The binder covers a largely hydrophobic surface on Nuclear protein SET from Alteromonadales, where helices and loops present aromatic and aliphatic side chains among a few polar and charged ones. It starts as an 89-residue helical minibinder whose fourth helix supplies most of the contacts.

Target sequence: MEEFSVQDHTQDLEFVRSATLSTIVNTEIRPSALHGFGLHATAPIAAGTLLCVLDGQVMPIAHYQKMEAQIGPSLGPFRKYVYMECNYLDNQTLLARNFRTSYSYINHARDANTELVRHPLRLVALRDIAADEEMTVDYRKEQLSDDYLNDPAKQFL

Starting binder: MSEEIKEFFKMLSEVVKIEIENGGELVTSRETLKKIFDLGVKILEEEYGIDMSQLKEKIKKAPDEALNEELMIAIVNLYVLIWNLAEQQ

Here is the predicted structure of the unmutated complex.
Amino acid sequence: MEEFSVQDHTQDLEFVRSATLSTIVNTEIRPSALHGFGLHATAPIAAGTLLCVLDGQVMPIAHYQKMEAQIGPSLGPFRKYVYMECNYLDNQTLLARNFRTSYSYINHARDANTELVRHPLRLVALRDIAADEEMTVDYRKEQLSDDYLNDPAKQFL
Amino acid sequence: MSEEIKEFFKMLSEVVKIEIENGGELVTSRETLKKIFDLGVKILEEEYGIDMSQLKEKIKKAPDEALNEELMIAIVNLYVLIWNLAEQQ
Repeated sequence: MEEFSVQDHTQDLEFVRSATLSTIVNTEIRPSALHGFGLHATAPIAAGTLLCVLDGQVMPIAHYQKMEAQIGPSLGPFRKYVYMECNYLDNQTLLARNFRTSYSYINHARDANTELVRHPLRLVALRDIAADEEMTVDYRKEQLSDDYLNDPAKQFL
Repeated sequence: MSEEIKEFFKMLSEVVKIEIENGGELVTSRETLKKIFDLGVKILEEEYGIDMSQLKEKIKKAPDEALNEELMIAIVNLYVLIWNLAEQQ
């Protein structure tokens, strides 16, 4: 059974202070032609540009499951709001975010203009993105996280 | 567990109970949601030394028609953070 140390949790919370609410420069949230609201470039973005490093609390998947099972039922209809977004860092470790960031507003498209790249987990422009163009990511590249996504307590778009 | 943490958990559980009784519709007043939000922020800032200024600014800038839901999302995740911190003790 993996032990989740206080020091690791404190480090994650300091990261939350500075990064969970991070933004992507030269973007803004606007109504989307694809879905709801989406993140749009306000200036041209060159292919290969580092848009952001994804952040959040680092925790074992087992810790997330235990915590969610303990607190989720008490939240009733608001259980769906627990950790709005997660990404896998590896097959045993989540990067979980409590609050929305600029990345949260990036909609899915199959011919996406951004991608997630690992080590560290970061968002990069796949091609030149014009001013006023909506930024998109192909969530199918997250398919290795399907077991997490099929968690009955948590779903994301 | 501090008295503020106990109060925060109690206030949240009362909101959840009311919302279950009203079919899961968010009927809790904005004033009440703001009080709970402010208490959760105070706990993280004063007891755990976490800078919440960016979250406070985001809530302040939220569109009026979305503010109640944004407050509720924030409250749930303040609860998650506080629960995790209190559990480690």

Every structure and outcome here is computed, so the labels reflect predictions about the interface and not measured affinities. Each design adds binder mutations to the incumbent, the best design so far, and is compared with it.

## Design 1

What does N84E, near the end of helix 4, do to the starting binder?

Prediction: The mutation is predicted to stabilize the complex. Binder Asn84 hydrogen-bonds to target Tyr83, whereas the longer glutamate bonds to target His63. Elsewhere, binder Glu70 gains a hydrogen bond to target Tyr105, and binder Met52 meets target Phe99. A carboxylate with more reach may suit this polar spot. The design becomes the incumbent.

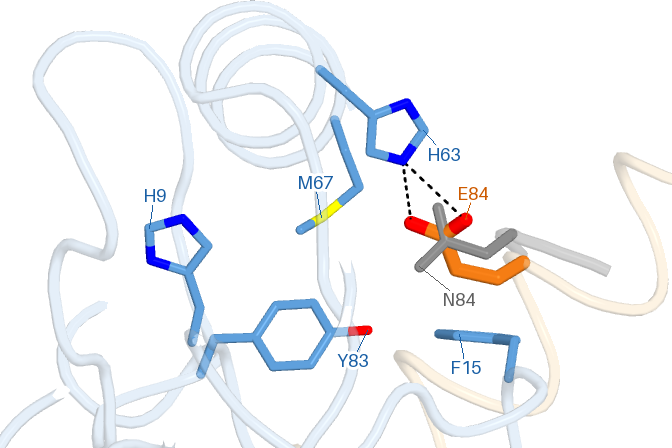
N84E near target His63, Met67 and Tyr83, with the old side chain gray, the new one orange and target residues blue. Each close-up shows one of several predicted models, with close polar atoms joined by dashes; the text follows the consensus of the predictions, so the two can differ.

## Design 2

How does E65R+L78V+L85D, all in helix 4, fare?

Prediction: The predicted effect is negative. Binder Glu65 rests against target Phe37, and binder Leu78 against target Phe99. Neither replacement keeps a lasting contact, position 85 has none before or after, and the binder docks differently. The charge reversal or the smaller hydrophobic side chain could be responsible. The incumbent stays.

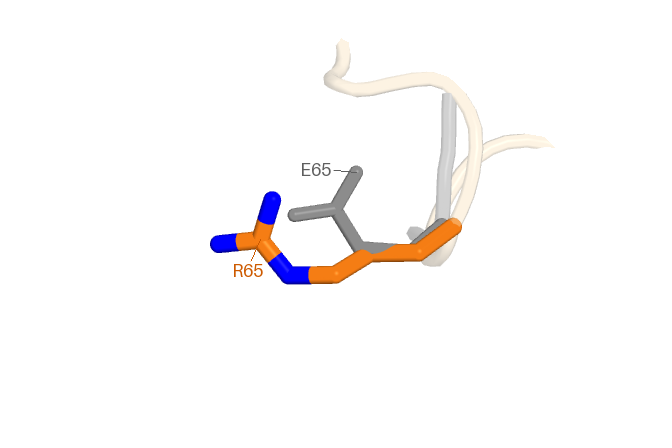
E65R, with the old binder laid onto the new pose and no target residue close enough to draw.

## Design 3

What follows from I20E+K58Y, in helices 1 and 3?

Prediction: The pair is predicted to stabilize the complex. Binder Lys58 touches only target Arg100, while tyrosine hydrogen-bonds to that arginine and lies against it, Thr101 and Tyr105. Binder Glu20 keeps isoleucine's contact with target Pro77 and adds Gly76. Replacing a positive charge beside an arginine with a polar ring plausibly helps, though neither mutation is tested alone. Both are carried forward.

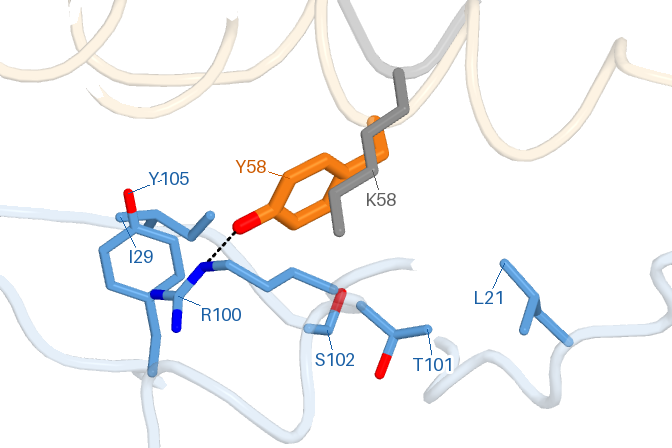
K58Y with target Arg100, Thr101 and Tyr105.

## Design 4

Does E19I, in helix 1, make a difference?

Prediction: The predicted effect is neutral. Glutamate and isoleucine both lean on target Phe78, while binder Leu26 loses touch with that ring. A more hydrophobic side chain apparently offers no net advantage here, and the incumbent keeps Glu19.

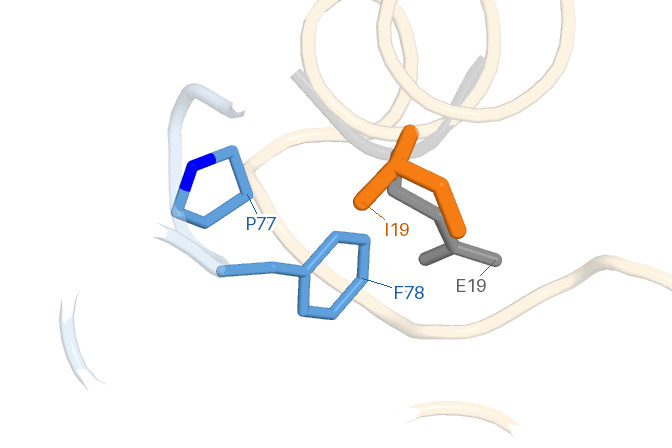
E19I beside target Pro77 and Phe78.

## Design 5

What happens when helix 4 carries E70Q+I73V+E84H?

Prediction: These mutations are predicted to destabilize the complex. Binder Gln70 still hydrogen-bonds to target Tyr105 but cannot form glutamate's salt bridge with target Arg100, and binder Tyr58 loses that arginine too. Binder Val73 keeps isoleucine's partners. Binder Glu84, which in the incumbent now bonds to target Tyr83, gives way to a histidine that rests on target Met67. The lost polar interactions are a likely cost, and the design is dropped.

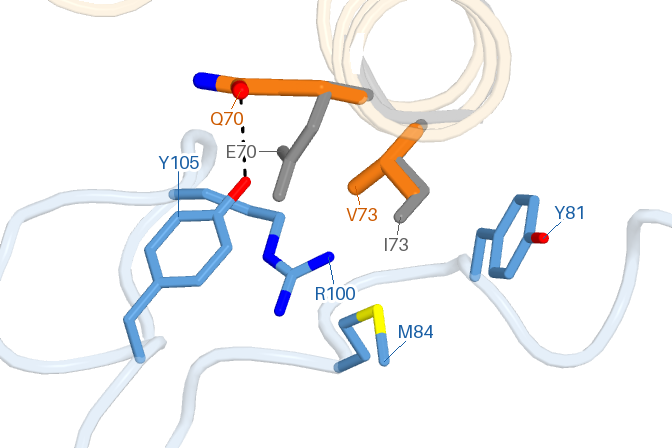
I73V and E70Q with target Tyr81, Met84, Arg100 and Tyr105.

## Design 6

How does the complex respond to Q54Y+E70Y, in helices 3 and 4?

Prediction: The predicted effect is negative, so the incumbent stands. Binder Tyr54 reaches target Phe99 but gives up glutamine's hydrogen bond to the backbone of target Leu21. Binder Tyr70 holds neither of glutamate's partners, target Arg100 and Tyr105, and the binder moves on the surface. Both replacements of Glu70 remove the salt bridge, which suggests that its charge matters, although each comes with other mutations.

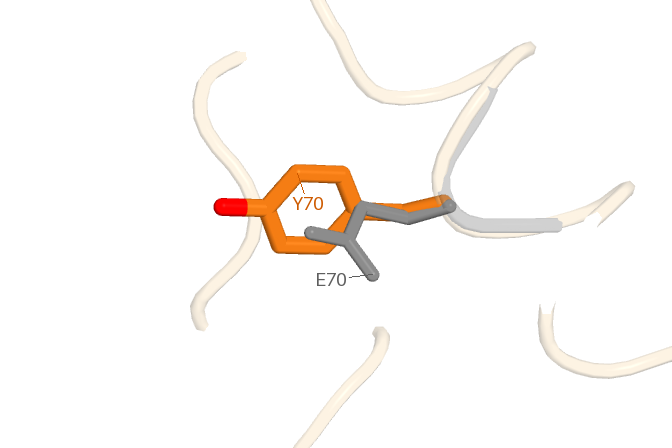
E70Y, with the old binder overlaid on the new pose and no target residue within drawing distance.

## Design 7

What does the charge reversal D51K do in the loop before helix 3?

Prediction: The complex is predicted to be about as stable as before. Binder Asp51 has no persistent partner, and lysine only grazes target Arg17. The position seems too peripheral for its charge to count for much. The mutation is not kept.

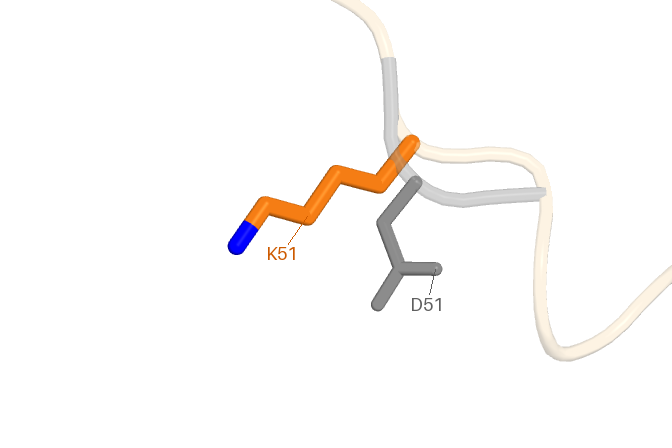
D51K, with no target residue near enough to show.

## Design 8

What comes of G24F+I50K+L81E, spread over two loops and helix 4?

Prediction: Together they are predicted to destabilize the complex. Binder Phe24 gains a contact with target Pro77, and binder Glu81 forms a salt bridge with target Arg17 and a hydrogen bond to Asn98. However, leucine's contact with target Phe99 disappears, and binder Lys50 brings a positive charge close to the same Arg17. Repulsion and lost hydrophobic packing may outweigh the gains. The incumbent remains.

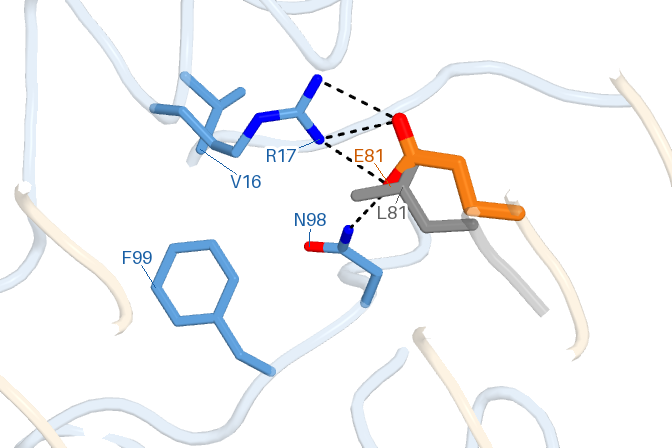
L81E with target Val16, Arg17, Asn98 and Phe99.

## Design 9

What is the effect of V76F+N77L, in the middle of helix 4?

Prediction: The predicted effect is strongly negative, and the binder can no longer be placed reliably. In the incumbent, binder Val76 fits against target Tyr81 and Val82, while binder Asn77 hydrogen-bonds to the target backbone at Tyr81, Tyr83 and Asn98. Leucine's side chain cannot make those bonds, and phenylalanine may be too large for valine's space. Without a dependable structure, both explanations are tentative. The pair is discarded.

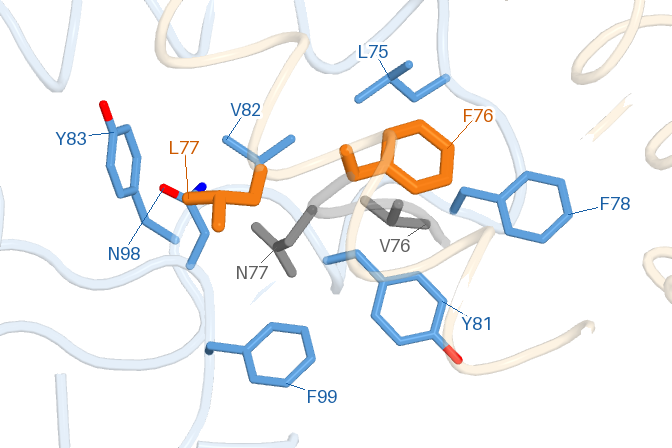
N77L and V76F near target Tyr81, Val82, Tyr83 and Asn98.

## Design 10

Where does E4D+A66R+L78F, in helices 1 and 4, leave the binder?

Prediction: The predicted effect is positive. Binder Ala66 only brushes target Tyr105, whereas arginine hydrogen-bonds to it and lies against target Phe37, despite approaching the like charge of target Arg100. Binder Phe78 keeps leucine's contact with target Phe99, now between aromatic rings. Position 4 stays off the interface. The mutations at 66 and 78 are the likelier contributors, but their shares are unknown. The whole set passes into the new incumbent.

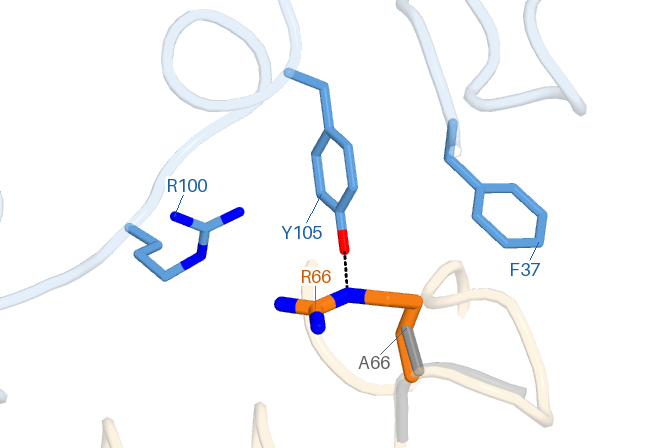
A66R with target Phe37, Arg100 and Tyr105.

## Design 11

What does L26F do in the loop after helix 1?

Prediction: Predicted stability is essentially unchanged. Leucine and phenylalanine both touch target Phe78, and the larger ring finds no further partner. Either hydrophobic side chain seems adequate, and the incumbent retains Leu26.

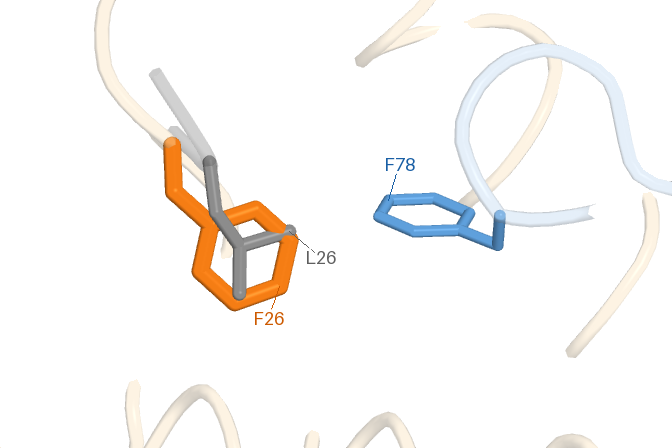
L26F beside target Phe78.

## Design 12

How does E19D+M72F+V76I, in helices 1 and 4, compare?

Prediction: The combination is predicted to destabilize the complex and is set aside. Binder Asp19 still touches target Phe78, and binder Phe72 keeps methionine's partners, target Phe78 and Tyr81. Binder Ile76 retains target Tyr81 but trades Phe78 and Val82 for Leu75. Binder Leu26 also loses target Phe78. The added bulk may disturb a close fit around these rings.

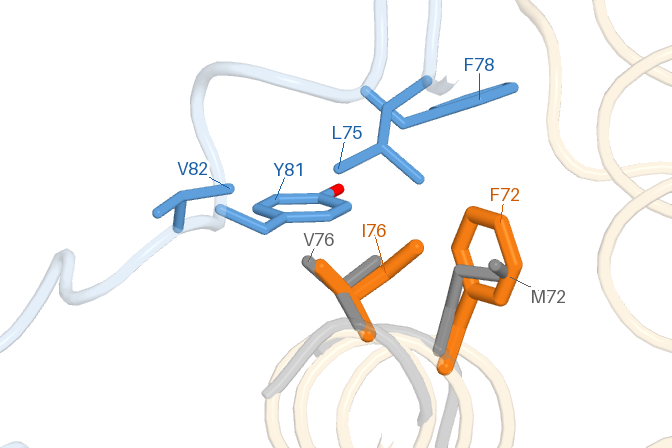
V76I and M72F with target Leu75, Phe78, Tyr81 and Val82.

## Design 13

What results from the larger rings of Y58W+V80F, in helices 3 and 4?

Prediction: The predicted effect is negative. Binder Trp58 keeps tyrosine's neighbors and adds target Ser102, but lacks the hydrogen bond to target Arg100. Binder Phe80 meets the same target residues as valine: Met67, Ile71, Val82 and Tyr83. Binder Arg66 and Glu84 lose their hydrogen bonds to target Tyr105 and Tyr83, respectively, perhaps because the rings crowd the interface. Neither mutation is retained.

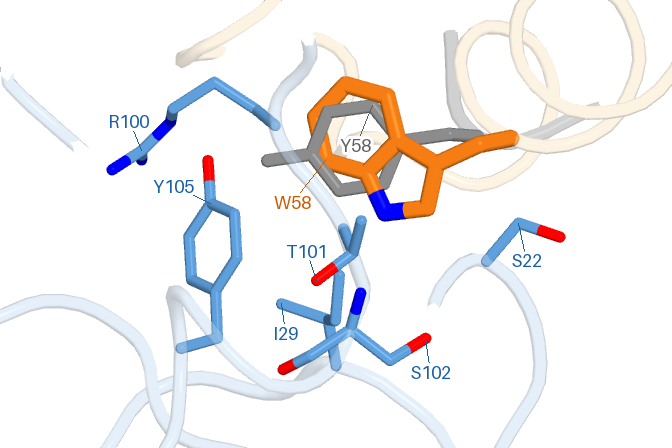
Y58W with target Arg100, Thr101, Ser102 and Tyr105.

## Design 14

Does Y48Q+I50L, in helix 2 and the following loop, alter the outcome?

Prediction: No clear change in stability is predicted. Binder Tyr48 has only a faint contact with target Arg17, which glutamine drops. Binder Leu50 takes over isoleucine's contacts with target Val16 and Arg17. Little of substance appears to be exchanged, and the incumbent holds.

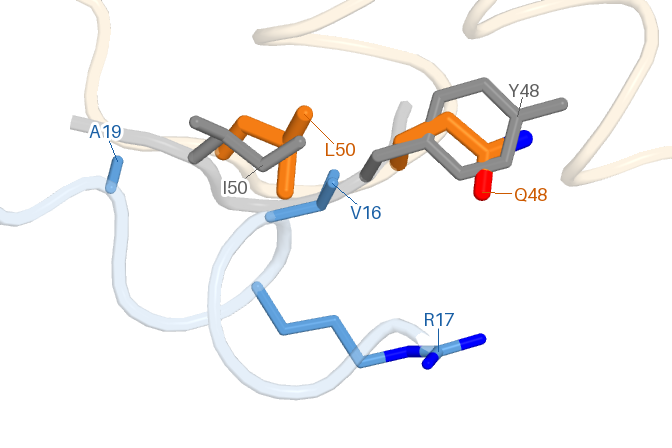
I50L and Y48Q near target Val16, Arg17 and Ala19.

## Design 15

What happens with E20A+P63M+E65K, in helix 1, a loop and helix 4?

Prediction: The set is predicted to destabilize the complex greatly. Binder Pro63 nestles against target Ile29 and Phe37, and methionine holds neither. Binder Lys65 leaves target Phe37 for Phe15 and forms salt bridges with target Asp12 and Glu14 as the binder changes position. Binder Ala20 keeps target Pro77 but loses Gly76. The new salt bridges apparently cannot make up for the disrupted fit, and the design is rejected.

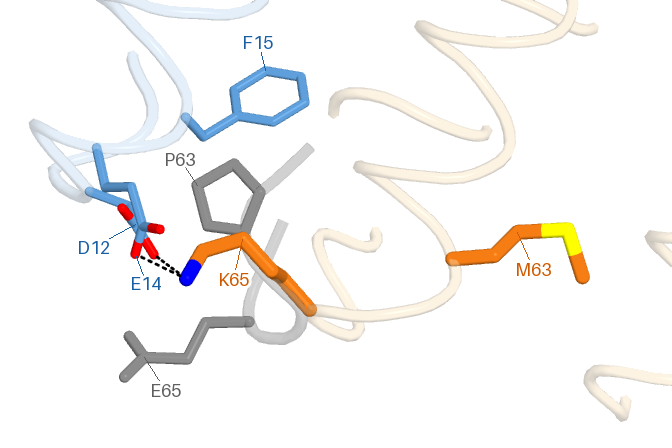
E65K and P63M with target Asp12, Glu14 and Phe15, the old binder laid onto the new pose.

## Design 16

How does Y58H+A62V, in helix 3 and the next loop, turn out?

Prediction: The predicted effect is neutral, and the incumbent continues. Binder His58 still lies against target Arg100, Thr101 and Tyr105, without tyrosine's hydrogen bond. Binder Val62 lightly touches target Ile29 and Tyr105, where alanine has no partner. Ring packing may therefore matter more than the hydrogen bond at 58, unless valine offsets a loss.

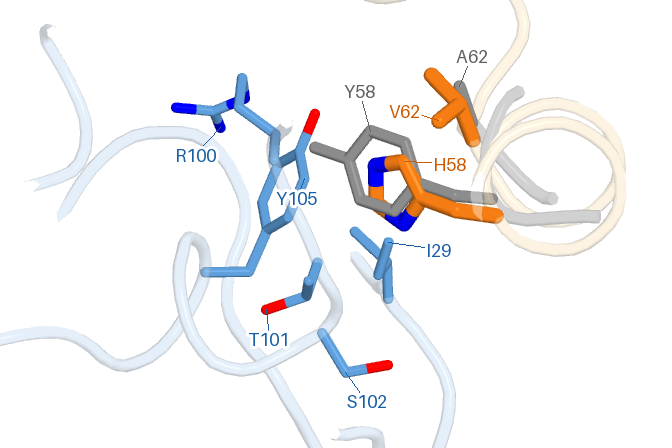
Y58H and A62V with target Ile29, Arg100, Thr101 and Tyr105.

## Design 17

What does R66L+E69D+V76R do along helix 4?

Prediction: The predicted effect is strongly negative. Binder Leu66 stays against target Phe37 and Tyr105 but cannot form arginine's hydrogen bond. The shorter binder Asp69 loses glutamate's bond to target Tyr81. Binder Arg76 abandons target Phe78, Tyr81 and Val82 for Leu75, and the binder is displaced. A long, charged side chain probably fits poorly in valine's hydrophobic niche. None of these mutations is carried forward.

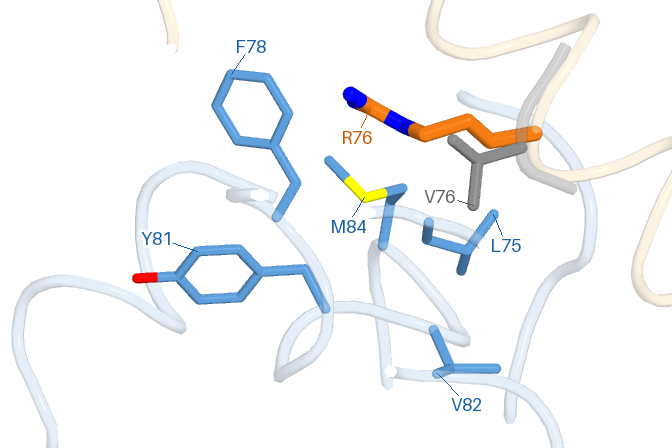
V76R with target Leu75, Phe78, Tyr81 and Val82.

## Design 18

How does Y48Q+E69M+L81Y, in helices 2 and 4, perform?

Prediction: It is predicted to destabilize the complex, leaving the incumbent in place. Binder Met69 only skims target Tyr81, losing glutamate's hydrogen bond. At binder position 81, leucine contacts target Val16 and Asn98, whereas tyrosine merely grazes Asn98. Binder Gln48 again loses the faint contact with target Arg17. Since Y48Q also appears in a neutral design, the other mutations are the likelier causes.

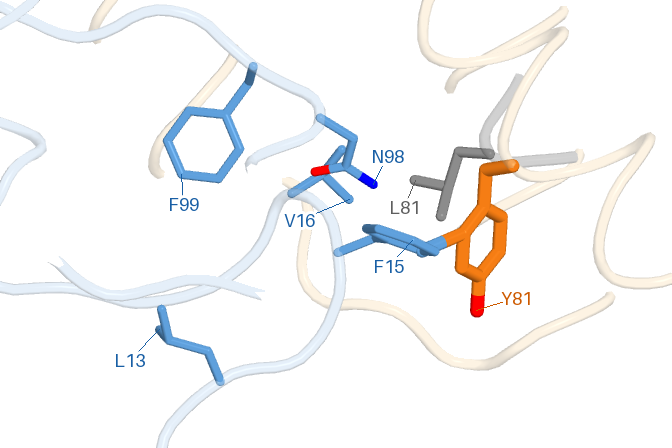
L81Y near target Val16, Asn98 and Phe99.

## The resulting binder

The best design overall is design 10, which carries E4D+I20E+K58Y+A66R+L78F+N84E. Its interface is modelled with confidence, and its predicted effect relative to the starting binder is strongly positive.

Final binder: MSEDIKEFFKMLSEVVKIEEENGGELVTSRETLKKIFDLGVKILEEEYGIDMSQLKEYIKKAPDERLNEELMIAIVNFYVLIWELAEQQ

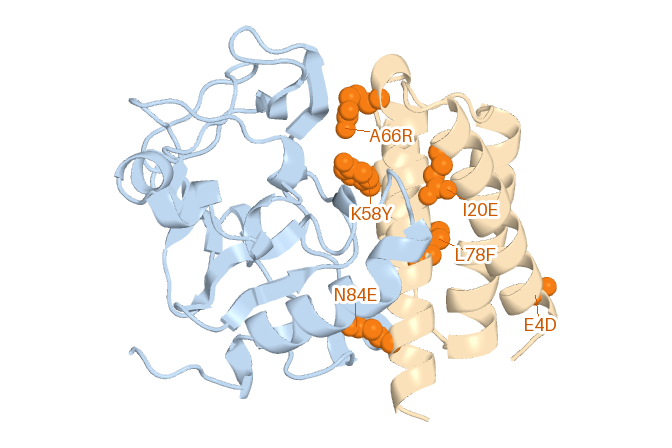
The final complex, with the target pale blue, the binder pale orange and side chains that differ from the start as orange spheres.

## What does this target want from a binder?

The predictions favor a closely fitted helix 4. Binder Met72, Ile73, Val76, Tyr79, Val80 and Trp83 cover the target's hydrophobic surface from Met67 to Met84, with compact valines preferred at 76 and 80. Binder Phe78 meets target Phe99, and binder Leu81 meets target Val16 and Asn98. Within this core, binder Asn77 supplies an amide that bonds to the target backbone.

Around the core, they favor binder glutamates at 69 for target Tyr81, at 70 for target Arg100 and Tyr105, and at 84 for target Gln57 and Tyr83. Tyrosine or histidine at binder position 58 suits target Arg100, while binder Pro63, Glu65 and Arg66 gather around target Phe37. Binder positions 19, 26, 48 and 51 tolerate some variation.

Designs are predicted to fare worse when they enlarge 76 or 80, remove Asn77, replace Glu69, Glu70 or Leu81, or put a positive charge at 50 or 65. These cautions come from combined mutations, so they are less certain for any single position than the predicted benefit of N84E, which is tested alone.